Substitutions in an antibody Fv against a bacterial DUF222 domain-containing protein

The target is a bacterial DUF222 domain-containing protein: MVEYLIDRRGGFTGLPASGTCTDQSLDPEARRALDGLLDSPGSLPDDPGADRFTYTVTRVSGSARTTRAIPESLLPDAVRQVVKEQI

The starting Fv, with heavy and light chains each numbered sequentially: VH: QVQLVQSGGGLVQPGGSLRVSCAASGFTFSKYIMDWVRQAPGKGFEWVGRSQKLLGKWTTEYAASVRGRFTISRHTSEDLLYLELNTVKTEDTAVYFCARDLNPNADIRISQTGFDIWGQGTMVTVSS VL: DIQMTQSPSSVSASVGDRVIITCRASQGIYDFLAWYQQKPGRAPRLLIYDADKLQSGVPSRFSGRGSGTEFTLTINSLQPEDFATYYCQQDRSRPLTFGGGTKVEIK

Predicted starting complex, target first:
Amino acid sequence: MVEYLIDRRGGFTGLPASGTCTDQSLDPEARRALDGLLDSPGSLPDDPGADRFTYTVTRVSGSARTTRAIPESLLPDAVRQVVKEQI
Amino acid sequence: QVQLVQSGGGLVQPGGSLRVSCAASGFTFSKYIMDWVRQAPGKGFEWVGRSQKLLGKWTTEYAASVRGRFTISRHTSEDLLYLELNTVKTEDTAVYFCARDLNPNADIRISQTGFDIWGQGTMVTVSS
Amino acid sequence: DIQMTQSPSSVSASVGDRVIITCRASQGIYDFLAWYQQKPGRAPRLLIYDADKLQSGVPSRFSGRGSGTEFTLTINSLQPEDFATYYCQQDRSRPLTFGGGTKVEIK
């Protein structure tokens, strides 16, 4: 089973938010898009504007982990929806 | 040789401000995630915050206990990391450590857990 | 927040003893755990990263095990320089959190 740890940063308030999902909890299209972003060569472009969220996604597969910063505009909706604010 | 040398600190009254500095040498400072961690006298450790580069931009992150009162910044041309403590409370009394994360880049493909280089610590005492 | 509970809080031991220190996480942290040694008045020293990997320059008598929620640090043959306080630390989620420490003292 592959797990994804999602941390959100930025936005107007700056409040932290996080969530988790798995390769079994995501529809296949969202999972393929997320894996494509994590495996993409080079840096991902940032969103314009100071108020946009940035997500740090860690994919955990056995003993391996991959961590990337992903701009909000590129994150699949299904992944973004697992994120909940922490107070 | 790789090292973090701290300076600053001292005695401050509640509500006051001061700055702790951390000077890096022997490694490419701008390529590492850097954290602040504190230890109250006779106690364990509390994470204070982090400075890292995400999507080409320097970002900072803080523990809830200090968010809005403390500021982490870098002076990259001089390899300096700063912690500014504002509106301090007696519970902020601690030895403050800067620490280098094992991970050398915010966009890393393989990440690791641990701080491999620590500054010597700087005592901050908040007392009226 | 993920709470890290260390046990025992202290242990009295003799040179040559085998010492086992336990760290428990309040939720699964995979292998995202480090162990540190701290002597009085000093900065911590990284011993183990990623739960079971020995940091460069650390003697092989130190070893780490575990994943998920239960982790151990073992000192196989205690040496005089090993009398110190030991801490675990998780990096699965922010805030990063530490165990309360285990003081290893001379018997």

All structures and effects on binding here are computed, reflecting how a prediction rates the interface rather than any measurement.

Mutant 1. We begin with light p.Phe32Tyr, in CDR-L1, where the phenylalanine rests against target Val60 and Arg65. Predicted binding is greatly reduced, and the parent sequence stays. The mutant cannot be placed reliably on the target, so we have no new contacts to read. Perhaps the added hydroxyl finds neither room nor a partner.

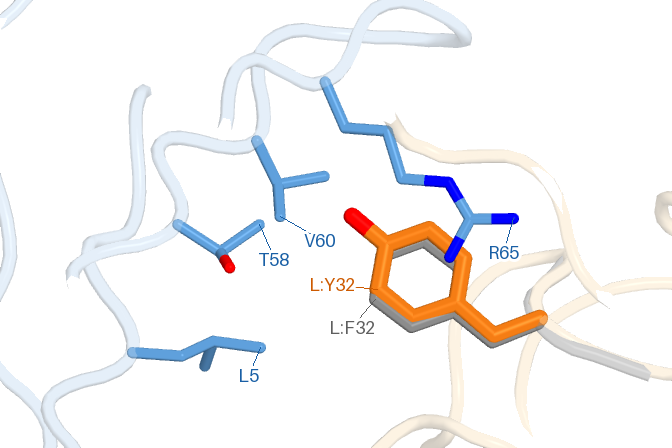
Light p.Phe32Tyr overlaid on the earlier pose near target Val60 and Arg65, with the old side chain gray, the new one orange and target residues blue. Dashes in these pictures mark polar contacts in a single prediction; the discussion ignores those that don't recur across predictions.

Mutant 2. Light p.Tyr30Lys replaces a CDR-L1 ring that hydrogen-bonds to target Glu3 and lies against Glu3, Leu5 and Val60. Computed binding goes down sharply, with no dependable binding geometry. Lysine could in principle pair with the glutamate, but a thin, charged chain is probably poor cover for leucine and valine.

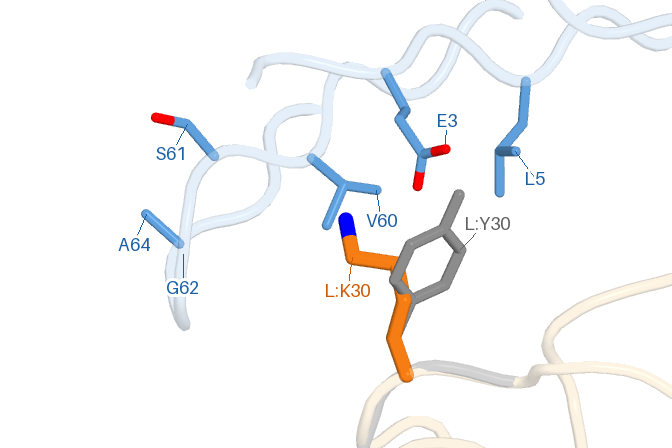
Light p.Tyr30Lys overlaid on the earlier pose, with target Glu3, Leu5 and Val60.

Mutant 3. Heavy p.Ala106Glu changes a CDR-H3 residue with no lasting target contact. The substitution is predicted to improve binding and enters the parent sequence. The glutamate makes no lasting contact either, but neighboring heavy Asp107 now hydrogen-bonds to target Ser43 and pairs backbones with target Ala69. Heavy Leu54 loses target Ala69, and heavy Arg109 loses a backbone bond to target Thr66. The benefit seems indirect, perhaps a resettling of the loop.

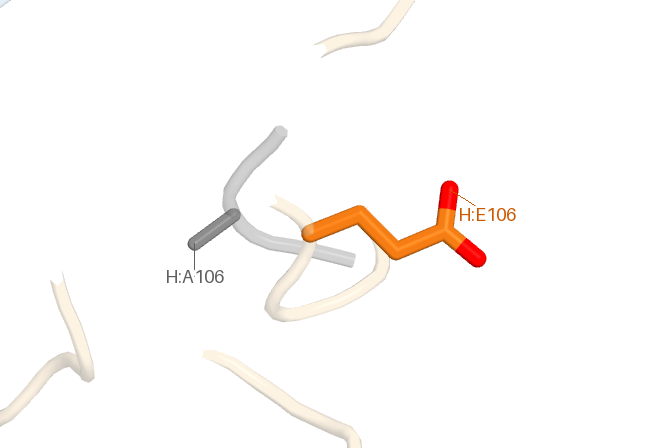
Heavy p.Ala106Glu, with no target residue near enough to draw.

Mutant 4. With light p.Phe32Ile we return to the ring that now touches target Leu5, Val60 and Arg65. This mutant is far inferior by the score, and its placement is uncertain. Since tyrosine also fares badly, the site apparently needs phenylalanine's flat, unadorned shape, beyond mere hydrophobicity or aromaticity.

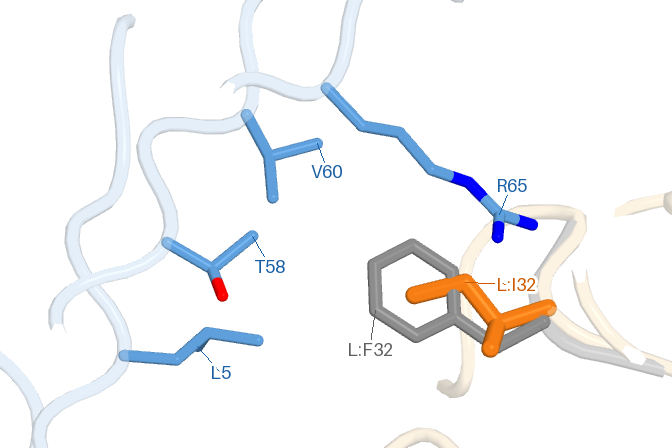
Light p.Phe32Ile overlaid on the earlier pose, with target Leu5, Val60 and Arg65.

Mutant 5. Heavy p.Leu55Asp alters a CDR-H2 leucine nestled among target Asp46, Thr54, Ala69 and Pro71. It is predicted to destabilize the complex severely. The aspartate sits close to target Asp46, which loses its salt bridge to heavy Lys57, and the backbone pairing of heavy Asp107 also disappears. Charge repulsion and lost nonpolar contact probably both contribute.

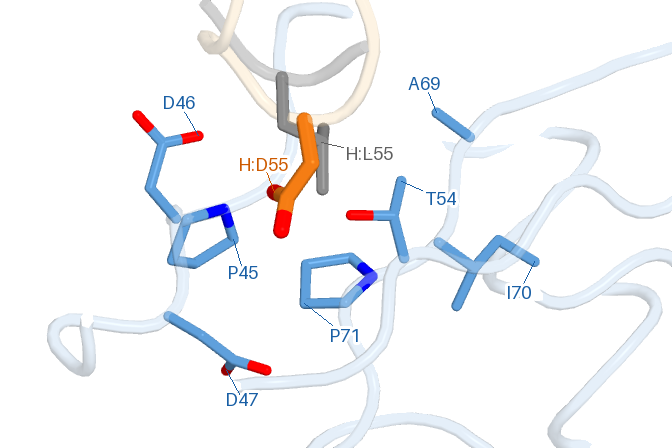
Heavy p.Leu55Asp with target Asp46, Thr54, Ala69 and Pro71.

Mutant 6. Light p.Asp31Tyr replaces a CDR-L1 aspartate that holds target Arg65 through a salt bridge and a backbone hydrogen bond. Computed binding goes down steeply. The tyrosine hydrogen-bonds to the backbone of target Ser63, Ala64 and Arg65, but the binder shifts, and heavy Leu54, Leu55 and Arg67 each lose a contact. The new bonds apparently cannot repay the lost charge pair and the displacement.

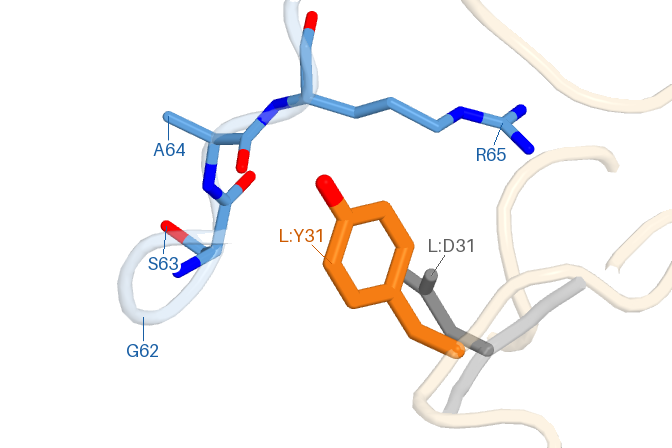
Light p.Asp31Tyr with target Ser63, Ala64 and Arg65.

Mutant 7. Heavy p.Arg109Tyr falls in CDR-H3, where the arginine lies against target Thr67 and pairs with it backbone to backbone. Predicted binding is improved, and this becomes the parent sequence. Tyrosine keeps both contacts, while light Asp91 gains a salt bridge to target Arg65 and light Asp31 loses its backbone bond there. A ring may suit this strand pairing, and removing a positive charge may help beside an arginine-bearing strand.

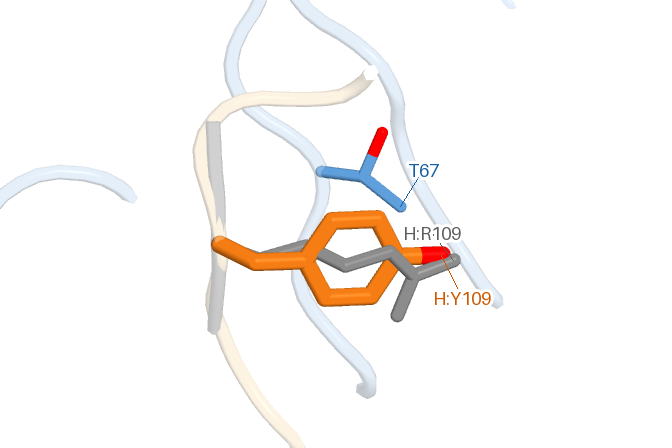
Heavy p.Arg109Tyr with target Thr67.

Mutant 8. Next door is heavy p.Ile110Lys, at a residue that only grazes target Arg65 and Thr66. The substitution is predicted to impair binding greatly, and no trustworthy complex emerges. A positive charge so near target Arg65 is a plausible cause.

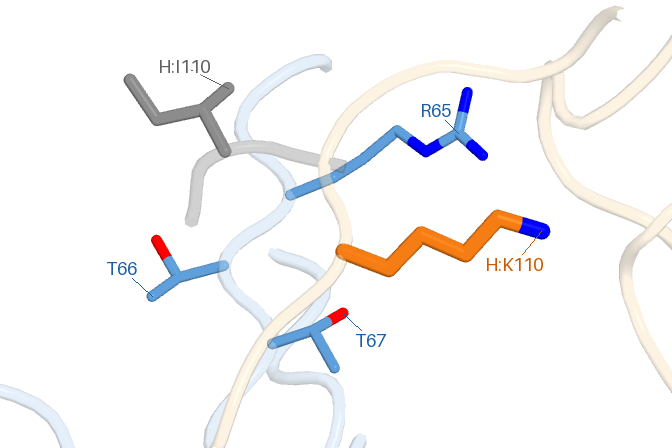
Heavy p.Ile110Lys overlaid on the earlier pose, with target Arg65, Thr66 and Thr67.

Mutant 9. Light p.Arg92Pro changes a CDR-L3 arginine that leans on target Leu5. The mutant is inferior by the score, so arginine stays. Proline hardly reaches the leucine, and although heavy Ser111 gains contact with target Arg65, light Asp91 loses its salt bridge to it. The proline may both shorten the reach and distort the loop.

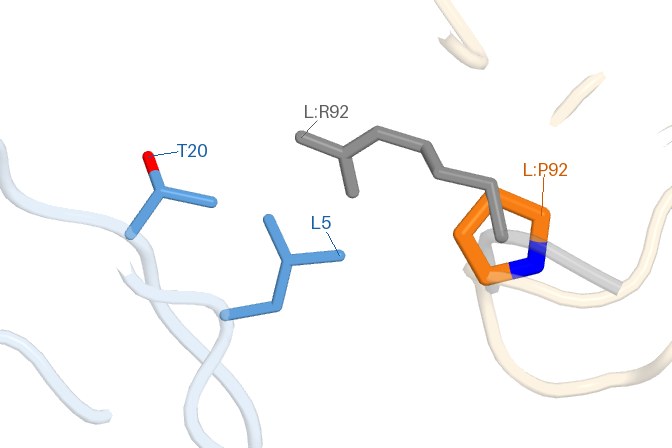
Light p.Arg92Pro with target Leu5 and Thr20.

Mutant 10. Heavy p.Thr59Tyr involves a CDR-H2 threonine that has no persistent contact with the target. Predicted binding is greatly reduced, and the docking becomes unreliable. The contacts do not explain this, though the larger ring might crowd its surroundings.

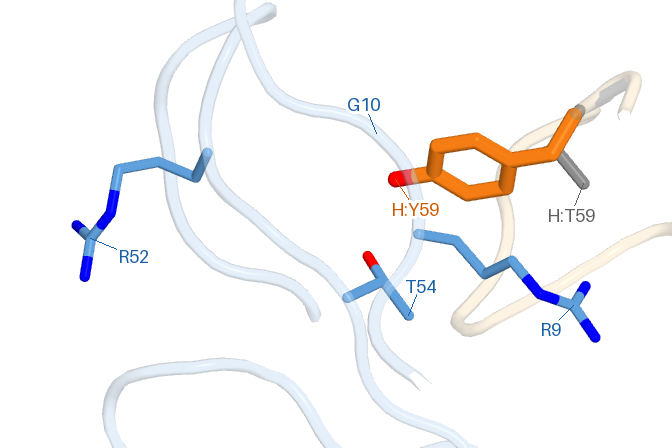
Heavy p.Thr59Tyr overlaid on the earlier pose, with target Arg9, Arg52 and Thr54.

Mutant 11. In heavy p.Ile108Asp, the outgoing CDR-H3 isoleucine touches target Thr66 and Arg68. Predicted binding is essentially unchanged, and the parent sequence keeps isoleucine. The aspartate gives up Thr66 but forms a salt bridge with Arg68, while heavy Ser111 and light Asp31 gain backbone bonds to target Arg65. It looks like an even trade of nonpolar for polar contact.

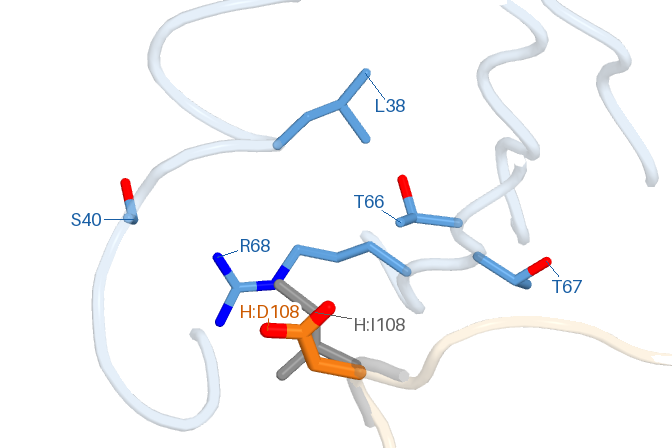
Heavy p.Ile108Asp with target Thr66 and Arg68.

Mutant 12. Light p.Arg92Lys revisits the arginine beside target Leu5, this time keeping its charge. Computed binding goes down a long way. The binder moves, leaving the lysine just brushing target Ser43, and light Tyr30 also loses target Leu5. Taken with the proline result, this suggests that arginine's length and flat tip matter, and that charge alone is insufficient.

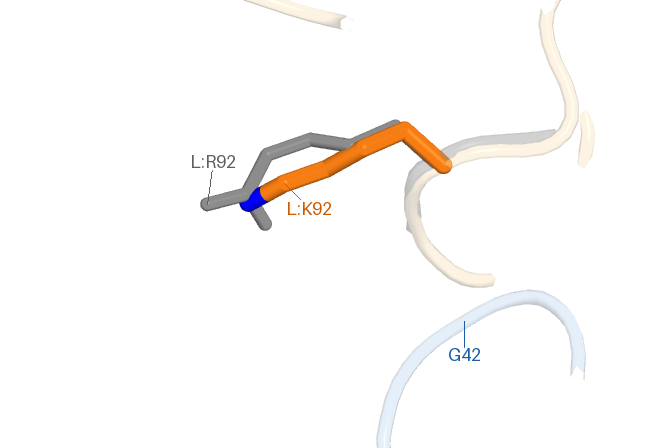
Light p.Arg92Lys near target Gly42, with the old binder overlaid on the new pose.

Mutant 13. Heavy p.Leu55Ile swaps in an isomer of the leucine that contacts target Asp46, Thr54, Ala69 and Pro71. The two are about level by the score, so leucine remains. Isoleucine keeps all those partners and adds target Ile70. Unlike aspartate, it preserves the nonpolar character, which may matter more than the branching.

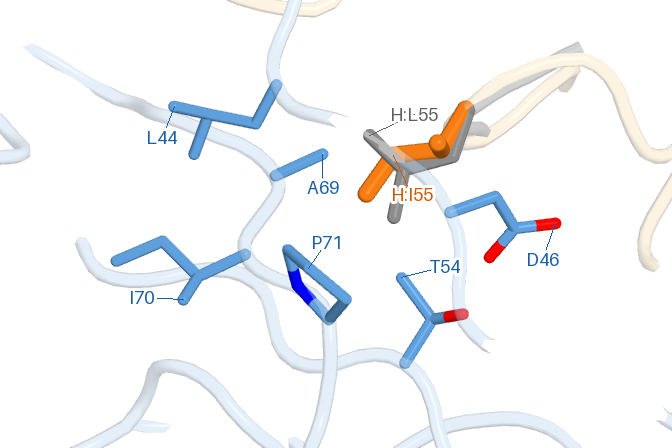
Heavy p.Leu55Ile with target Asp46, Thr54, Ala69, Ile70 and Pro71.

Mutant 14. Heavy p.Leu55Val puts a shorter side chain among those same target residues. Computed binding holds roughly steady, and the parent sequence stands. Valine lets go of target Thr54 but keeps the others, and heavy Lys57 gains a hydrogen bond to the backbone of target Gly49. The patch seems tolerant of size, provided the residue is aliphatic.

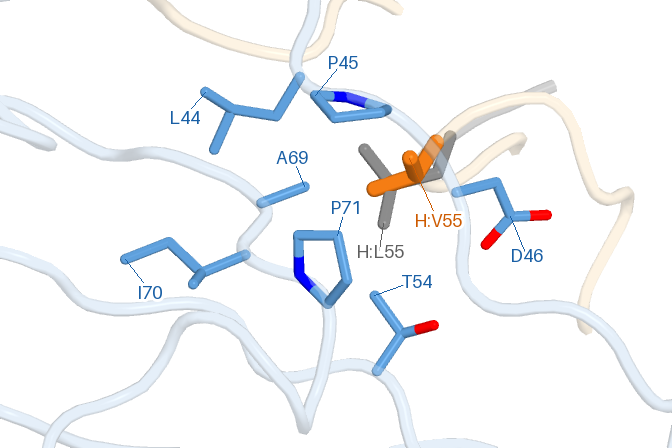
Heavy p.Leu55Val with target Asp46, Thr54, Ala69 and Pro71.

Mutant 15. Heavy p.Ile110Glu returns to the isoleucine at the fringe of target Arg65 and Thr66. It is predicted to stabilize the complex and joins the parent sequence. The glutamate settles against Thr66 and hydrogen-bonds to it. Given the lysine result, negative charge probably also suits the neighborhood of Arg65, although no salt bridge appears.

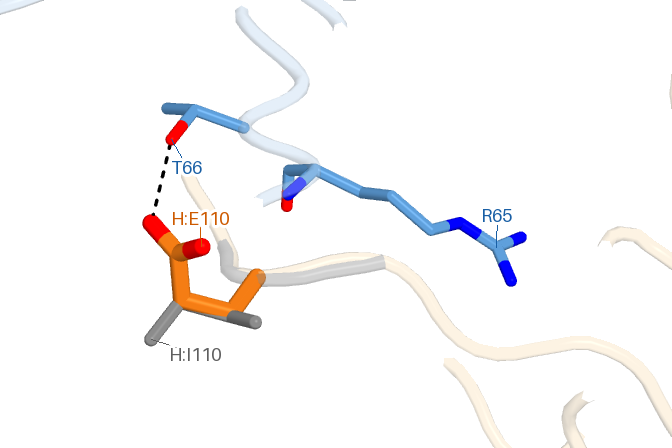
Heavy p.Ile110Glu with target Arg65 and Thr66.

Mutant 16. Heavy p.Thr113Asp replaces a CDR-H3 threonine that hydrogen-bonds to target Arg65. Predicted binding is reduced, so threonine stays. The aspartate scarcely meets the arginine, light Asp91 loses its salt bridge to it, and light Phe32 loses target Thr58. With several binder acids already around Arg65, another may simply upset the arrangement.

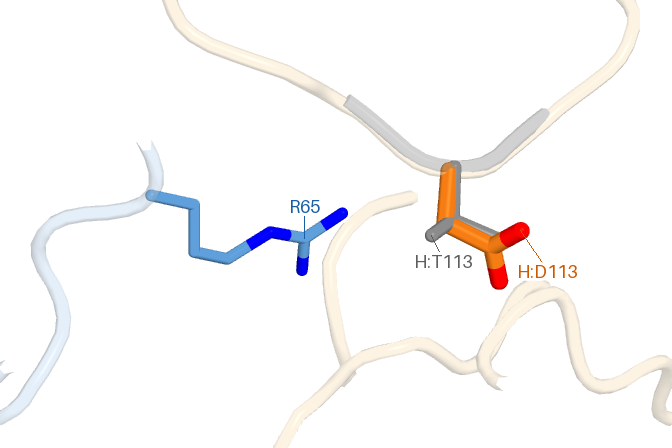
Heavy p.Thr113Asp with target Arg65.

Mutant 17. Light p.Tyr30Phe removes the hydroxyl from the residue that bonds to target Glu3 and covers Leu5 and Val60. Predicted binding is about unchanged, and tyrosine is retained. The hydrogen bond goes, but the ring still touches all three residues. Set beside the lysine mutant, this points to the ring as the important part.

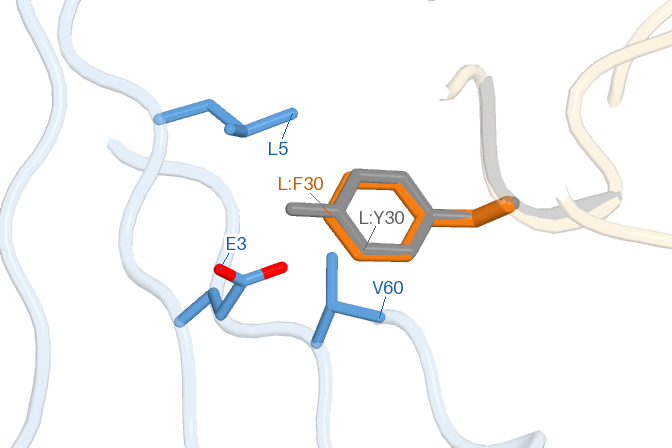
Light p.Tyr30Phe with target Glu3, Leu5 and Val60.

Mutant 18. Heavy p.Tyr109Phe makes the same change at the residue that lies along target Thr67 and pairs with its backbone. Computed binding moves little, and the parent sequence is kept. Phenylalanine preserves both contacts, so the earlier gain over arginine probably owes little to the hydroxyl.

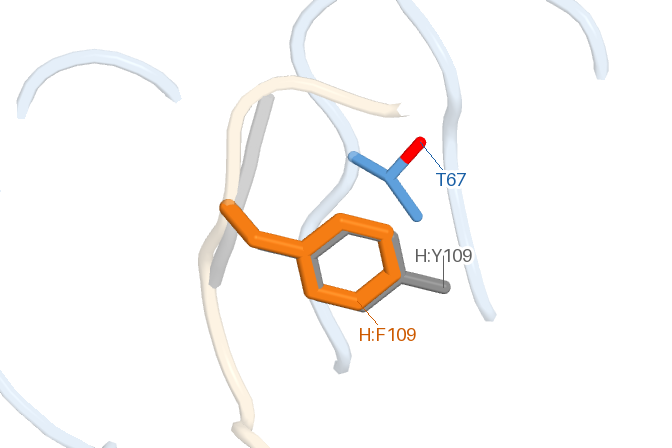
Heavy p.Tyr109Phe with target Thr67.

The best design overall carries heavy p.Ala106Glu, p.Arg109Tyr and p.Ile110Glu, all in CDR-H3. It is far superior to the start by the score, and its interface is predicted with confidence.

Its sequence is: VH: QVQLVQSGGGLVQPGGSLRVSCAASGFTFSKYIMDWVRQAPGKGFEWVGRSQKLLGKWTTEYAASVRGRFTISRHTSEDLLYLELNTVKTEDTAVYFCARDLNPNEDIYESQTGFDIWGQGTMVTVSS VL: DIQMTQSPSSVSASVGDRVIITCRASQGIYDFLAWYQQKPGRAPRLLIYDADKLQSGVPSRFSGRGSGTEFTLTINSLQPEDFATYYCQQDRSRPLTFGGGTKVEIK

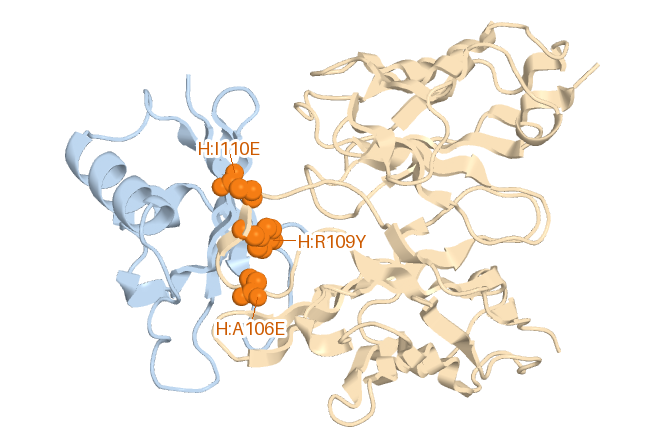
The final complex, with the target pale blue, the binder pale orange and side chains that differ from the start as orange spheres.

So what does this target want? The predictions favor a CDR-H3 that runs along the target strand from Arg65 to Ala69, pairing backbones through heavy Asp107, Tyr109 and Ser111. They favor an aromatic ring at heavy 109 and glutamate at heavy 110 and 106, the latter acting without direct contact. Heavy 108 accepts isoleucine or aspartate. Target Arg65 is the hub, with salt bridges from light Asp31, Asp50 and Asp91 and a hydrogen bond from heavy Thr113.

Over target Leu5 and Val60, the predictions favor tyrosine or phenylalanine at light 30, phenylalanine at light 32 and arginine at light 92. The patch by target Ala69 and Pro71 takes leucine, isoleucine or valine at heavy 55. Salt bridges from heavy Lys57 to target Asp46 and heavy Glu61 to target Arg9 flank this region, though neither position is varied here.

The predictions disfavor lysine at heavy 110 or light 30, aspartate at heavy 55 or 113, and tyrosine at heavy 59 or light 31. They also warn against seemingly conservative swaps at light 32 and 92, where exact shape appears to count.